# Designing a minibinder against flavoprotein WrbA

The target is flavoprotein WrbA: MKRLLIVYHSQSGHTAQLADAVKAGADTADGIEVRCLKAFDAGVDDLAQCNALLLGTPENFGYMSGALKDFFDRTYYPLEGQLTGLPFAIFISAGNDGTNAVREIRRIATGYGWREVSEPHIARGEIQPADLDACHAIGAAMAEGLAMGIF

The starting binder is: SNKEEEIGKRVEKKLLKILKKLSKELSEEQVKNLREIIKLIAKMKNPDKAKFMLAKLIVEAKKVKTEEENEEVLEKMEEFIEKLEEELKQ

The predicted pose of the binder on its target:
Amino acid sequence: MKRLLIVYHSQSGHTAQLADAVKAGADTADGIEVRCLKAFDAGVDDLAQCNALLLGTPENFGYMSGALKDFFDRTYYPLEGQLTGLPFAIFISAGNDGTNAVREIRRIATGYGWREVSEPHIARGEIQPADLDACHAIGAAMAEGLAMGIF
Amino acid sequence: SNKEEEIGKRVEKKLLKILKKLSKELSEEQVKNLREIIKLIAKMKNPDKAKFMLAKLIVEAKKVKTEEENEEVLEKMEEFIEKLEEELKQ
């Protein structure tokens, strides 16, 4: 059974709302195991066993959260060279920007050899229904693409 | 380039043929939305982004109520993805 892993960090609850929408979208696909974990709870085994990855973080001080960075720090060298081609996408909560968090995640993803399959979703300010709809759509498309063998 | 544009037009034509088969079960708004997705797929040069958009198309197509039409659409879309991936990688 193919696995879709969602790894996220949330402090104010904004990113958690996005992650819940992503998971709800992903759960509409049949034949896919969806795992949604906070970054501090995710590790090498979770990442090694997934077939597609969704990453969520607030933009804190112009970067990804320390929790998501910690996940990368713990998983990069143990899995170096083993996840080339892993499809991934990003979702961000931000005040008024979010683009630097995306940039820094992309730098790390390049080191892993992952493939970014969707434009990131950046929710700016308070979470709006459109942000939830976009995240739901990302989750559904990622899970469906994985189930059908598109990725 | 002209090669990339020709590949995109061939992809678009095949996807529009699939949409025509689905349209009897779809609202005008749904048909319009699917057509816009198909146009985006046709313009994409990045095969990974194109595959993602095709996954979005499949999600929308599965909302069609008849199982027989849904299954036929999915089968054709899967075949099209394989061709899309092959052609875009060249």

Every structure and outcome here comes from a computer prediction, not from an experiment.

## Along the binder's helix 3

The first variant, E60A, trims a glutamate on the binder's helix 3 that has no lasting contact with the target. The computed result is weaker binding, so the starting design remains the current lead. Ala60 makes no contact either. Some contacts with the target's Met148 and Ile150 rearrange, but they don't clearly explain the drop.

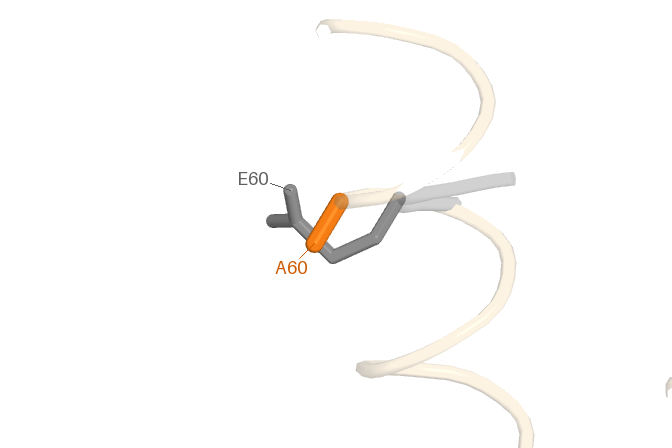
E60A, with no target residue near enough to draw; close-ups show the old side chain in gray, the new one in orange and target residues in blue. In every panel, a dashed line is a polar contact in that particular model; the discussion ignores those that don't recur across predictions.

A55K replaces a small side chain resting against the target's Ala141. This form of the binder is predicted to grip far less tightly, and it has no reliable placement on the target. A long, charged lysine probably cannot fit this close, largely nonpolar spot.

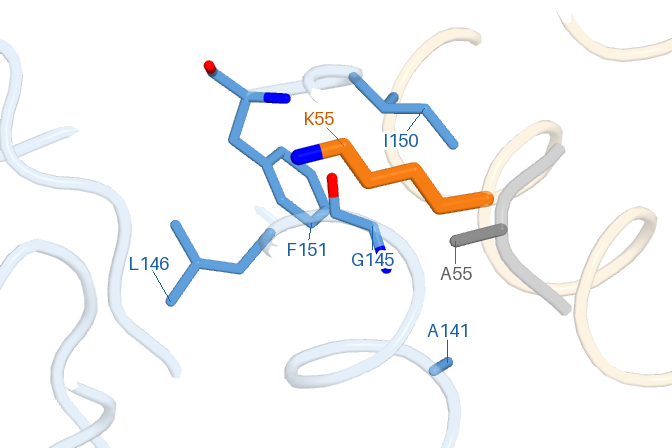
A55K laid onto the earlier design's pose, beside the target's Ala141, Gly145 and Phe151.

K49H changes a lysine that touches the target's Val117 and Ser118 and forms a salt bridge with Glu119. In the prediction, it seems to hurt binding. His49 touches the same loop residues without the salt bridge, and its shorter, stiffer side chain may follow the loop less well.

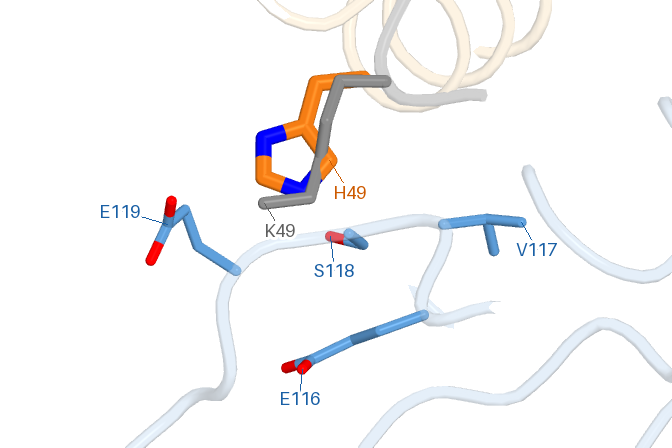
K49H against the target's loop from Glu116 to Glu119.

F52L alters a phenylalanine nestled among the target's Val117, Ser118, Ile138, Ala141, Met142 and Phe151. As a result, much of the predicted affinity is lost, and no dependable pose emerges. Leucine is also hydrophobic, but it likely cannot fill this pocket as the flat ring does.

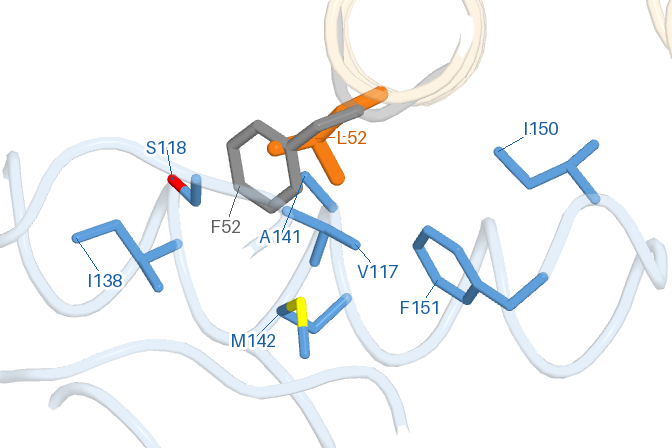
F52L among the target's Val117, Ile138, Met142 and Phe151.

The next variant combines K51I and A55Y. The binder's Lys51 lies against the target's Ile150 and Phe151, near the like-charged Arg115, while Ala55 meets Ala141. Put simply, the pair makes the modelled binder stick far less tightly. Ile51 keeps Ile150 and Tyr55 reaches Ala141 and Glu144, but the whole binder shifts. Tyrosine's bulk could be responsible, though the two mutations cannot be separated.

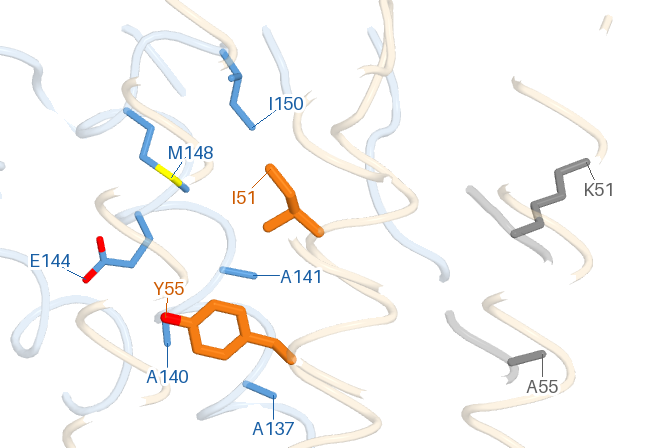
A55Y and K51I with the old binder laid onto the new pose, near the target's Ala141, Glu144 and Ile150.

A55V makes a smaller addition to the alanine facing the target's Ala141. Owing to this mutation, the predicted complex strengthens, and the variant becomes the current lead. Val55 keeps Ala141 and adds Glu144 and Gly145. Glycine has no side chain, so it plausibly leaves a shallow hollow in the target's helix that suits a compact, nonpolar group.

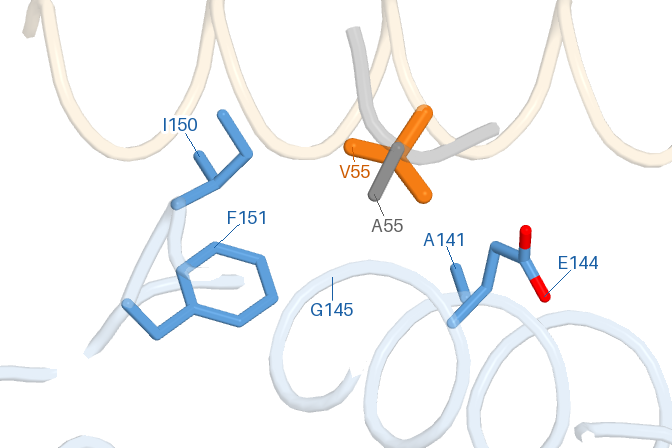
A55V facing the target's Ala141, Glu144 and Gly145.

I58L reshapes a binder residue that only grazes the target's Met148. Computed binding is about the same, so the current lead keeps isoleucine. Leu58 meets Met148 more fully, but that extra contact apparently adds little.

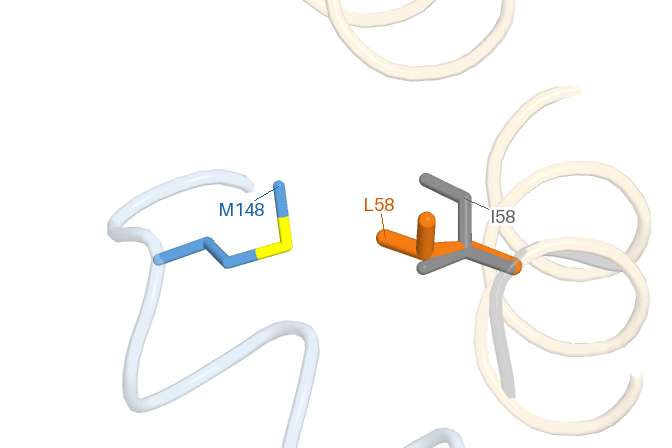
I58L beside the target's Met148.

## Around the target's Arg115, Glu119 and Glu144

K49V and K62W together replace two binder lysines. Lys49 touches the target's Ser118 and pairs with Glu119, close to the like-charged Arg106, while Lys62 pairs with Glu144. This form is expected to grip far less tightly, with no trustworthy pose. Neither new side chain can form a salt bridge, and valine has little reach, but either mutation could account for the loss.

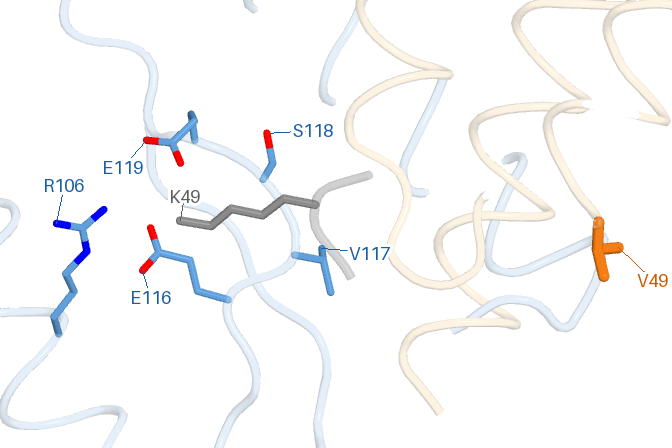
K49V laid onto the earlier design's pose, near the target's Arg106, Ser118 and Glu119.

D48N removes the charge from an aspartate that contacts the target's Val117 and forms a salt bridge with Arg115. It seems to hurt predicted binding badly. Asn48 still touches both and even hydrogen-bonds to Arg115. Since the shape hardly changes, the negative charge is probably what matters.

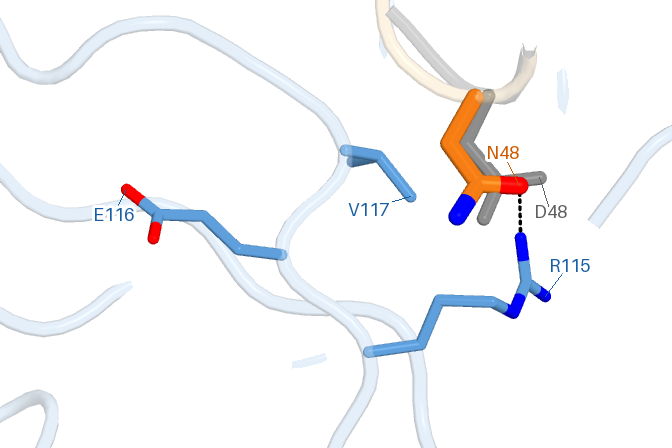
D48N beside the target's Arg115, Glu116 and Val117.

K49F comes paired with I58V, changing the lysine that bridges to the target's Glu119 and the isoleucine that brushes Met148. As a result, some predicted affinity is lost. Phe49 spreads along the target's loop from Glu116 to Glu119, while Val58 still only brushes Met148. A rigid ring may suit the loop poorly, although neither mutation is isolated here.

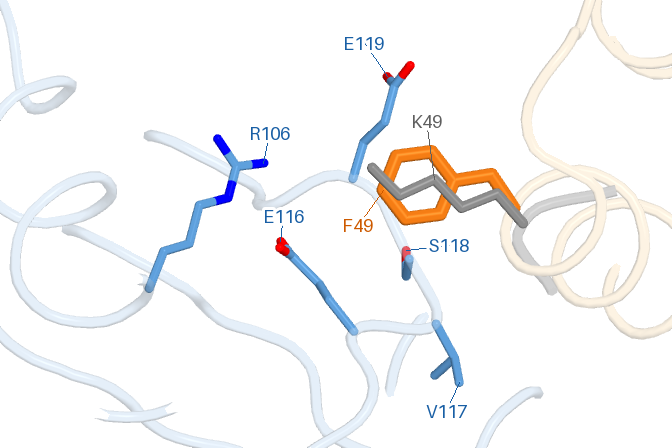
K49F along the target's Glu116 to Glu119, with Arg106 also drawn.

K49I, on its own, replaces the lysine lying against the target's Ser118 and Glu119. Put simply, the binder is predicted to stick much less tightly. Ile49 retains only Ser118. Like valine, isoleucine branches close to the backbone, and it may be too short to reach along the loop.

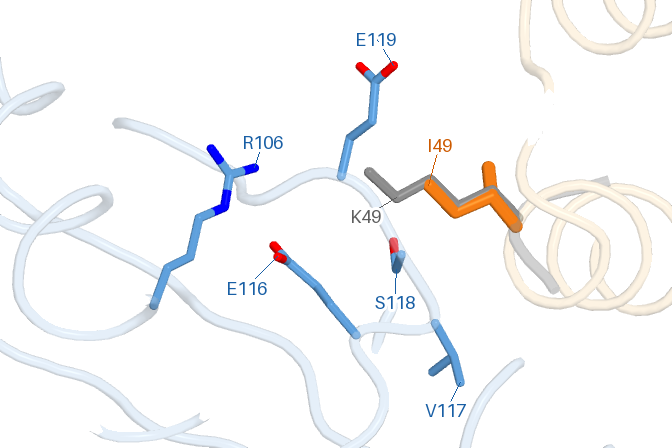
K49I near the target's Arg106, Ser118 and Glu119.

## Around the target's Gly145 to Phe151

K51W and V55T change a lysine that skims the target's Ile150 and the valine set against Ala141, Glu144 and Gly145. Owing to the pair, the modelled complex weakens. Trp51 still only skims Ile150, and Thr55 loses Gly145. Threonine's hydroxyl may be unwelcome in that hollow, but the tryptophan could also contribute.

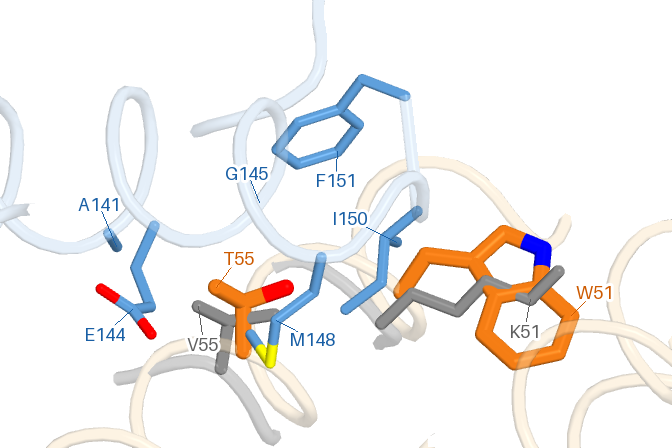
V55T and K51W near the target's Ala141, Gly145 and Ile150.

I18S and K51H alter an isoleucine on the binder's helix 1, which has no regular target contact, and the same lysine near the target's Ile150. Computed binding is tighter, and this variant becomes the current lead. Ser18 lightly meets the target's Met148, and His51 grazes Ile150 and Phe151.

Helix 1 now joins in: the binder's Val11 and Leu15 contact Ile150, and its Lys14 hydrogen-bonds to the backbone of Gly149. Smaller side chains may let the target's tail settle closer, though neither mutation can take the credit alone.

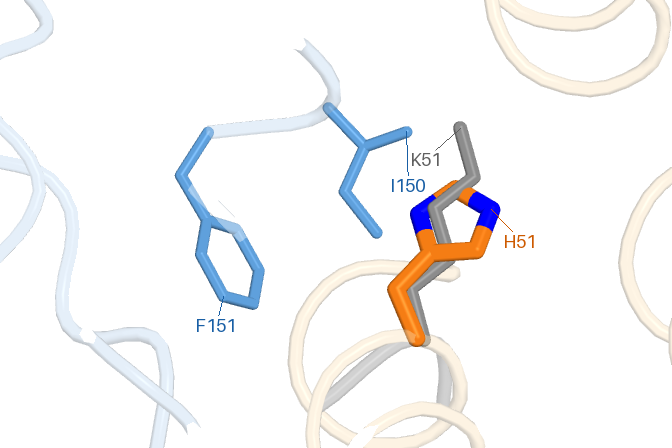
K51H beside the target's Ile150 and Phe151.

K14E reverses the charge of the lysine bonded to the target's Gly149 backbone. This form is predicted to grip less tightly. Glu14 keeps no stable contact, likely because glutamate cannot donate a hydrogen bond to a backbone carbonyl as lysine can.

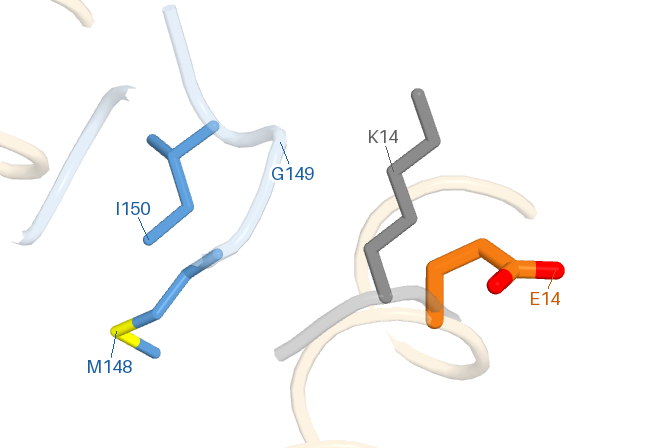
K14E near the target's Met148, Gly149 and Ile150.

S18M and F52W enlarge both the serine grazing the target's Met148 and the phenylalanine in the pocket around Ile138 and Met142. The pair seems to hurt modelled binding severely. Yet Met18 contacts Met148 and Ile150, while Trp52 keeps the pocket contacts and adds a hydrogen bond to Ser118. The contacts don't explain the loss, though crowding at either site is possible.

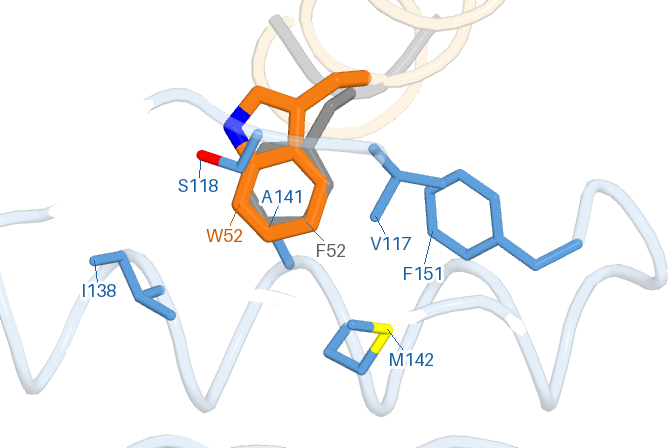
F52W among the target's Ser118, Ile138, Met142 and Phe151.

H51T shrinks the histidine that lightly touches the target's Ile150 and Phe151. As a result, predicted affinity is gained, and this variant takes over as the current lead. Thr51 touches them just as lightly, but other binder residues gain: Ser18 reaches Ile150, Leu22 reaches Met148 and Val55 reaches Phe151. Threonine probably helps by leaving the target's tail more room.

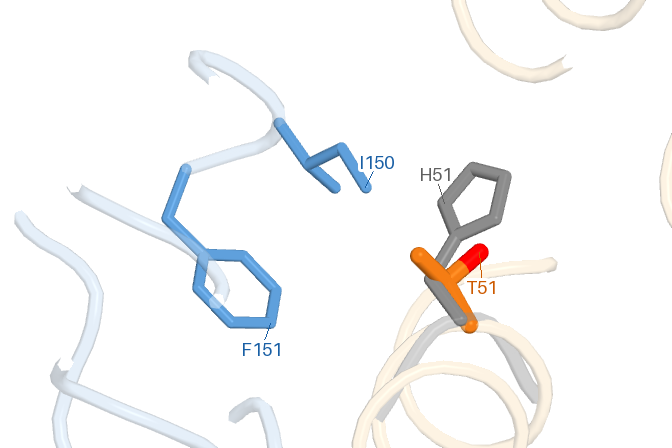
H51T beside the target's Ile150 and Phe151.

## The Glu119 loop and the Met148 patch

K49M replaces the lysine that touches the target's Ser118 and pairs with Glu119 near Arg106. Put simply, the binder is expected to stick about as before, and the current lead keeps lysine. Met49 runs along the target's Glu116 to Glu119 with no salt bridge, so that bridge appears dispensable. A long, flexible, unbranched chain seems to be what this position needs.

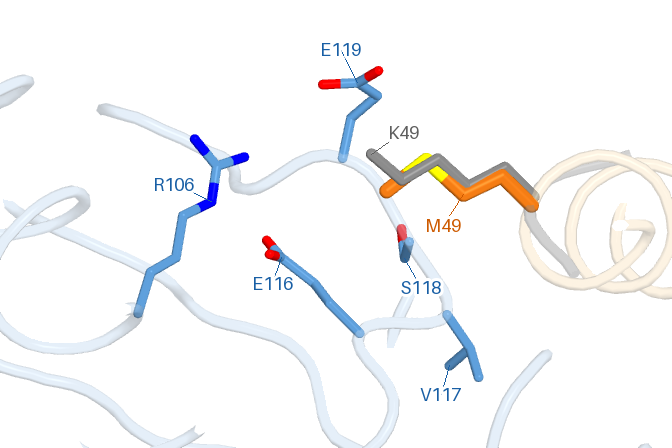
K49M along the target's Glu116 to Glu119, with Arg106 also drawn.

L22E and V55T change the leucine against the target's Met148 and the valine against Ala141, Glu144, Gly145 and Phe151. Owing to these mutations, the predicted complex weakens sharply. Glu22 still touches Met148, while Thr55 loses Gly145 and Phe151. Both put polar groups against largely nonpolar surface, a likely cost that can't be assigned to either alone.

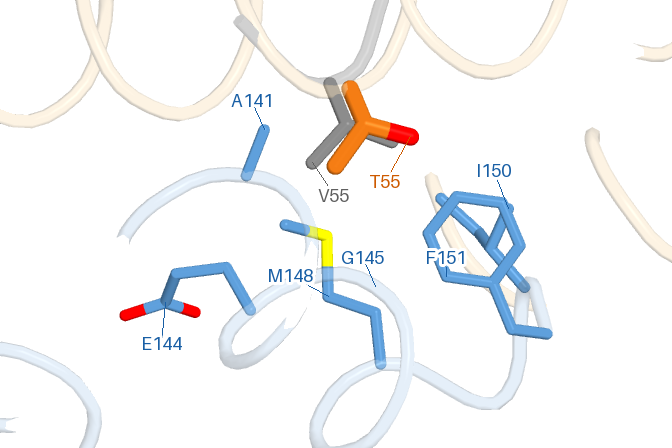
V55T near the target's Ala141, Gly145 and Phe151.

## The whole interface

The best design overall is the H51T variant, which carries I18S, K51T and A55V relative to the start. It is predicted to bind far better than the starting binder, with a confidently modelled interface.

Its sequence is: SNKEEEIGKRVEKKLLKSLKKLSKELSEEQVKNLREIIKLIAKMKNPDKATFMLVKLIVEAKKVKTEEENEEVLEKMEEFIEKLEEELKQ

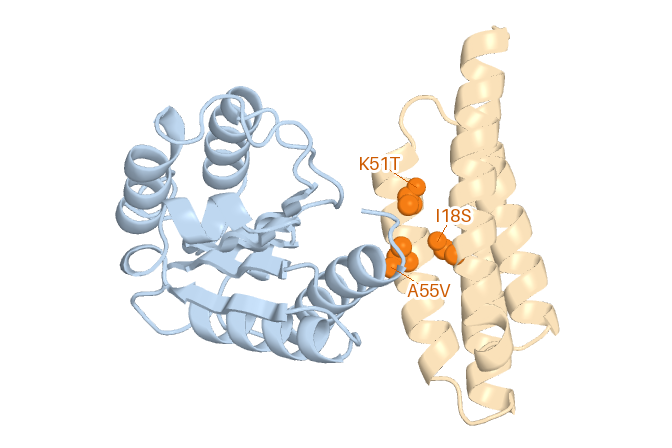
The whole final complex, with the target in pale blue, the binder in pale orange and side chains that differ from the start as orange spheres.

The predictions favor a binder anchored by helix 3. Phe52 fills the pocket around the target's Ile138, Met142 and Phe151, and a compact, nonpolar Val55 sits over Ala141 and Gly145. Position 48 needs a negative charge for the target's Arg115, and position 49 needs a long, flexible side chain, lysine or methionine, along the Glu119 loop. The binder's Val59 and Lys62 also meet the target's Glu144, though neither was changed alone.

At the target's tail, the predictions favor leaving room, with a small threonine at binder position 51 and, less certainly, serine at 18. The binder's Lys14 supplies a hydrogen bond to the Gly149 backbone, while Leu15, Leu22 and Ile58 cover Ile150 and Met148.

They argue against removing the charge at 48, placing an acid at 14, resizing Phe52, putting rings or short branched side chains at 49, and using bulky or polar residues at 55, although some of that evidence comes from paired mutations. Even Glu60, with no lasting target contact, is better kept than trimmed to alanine.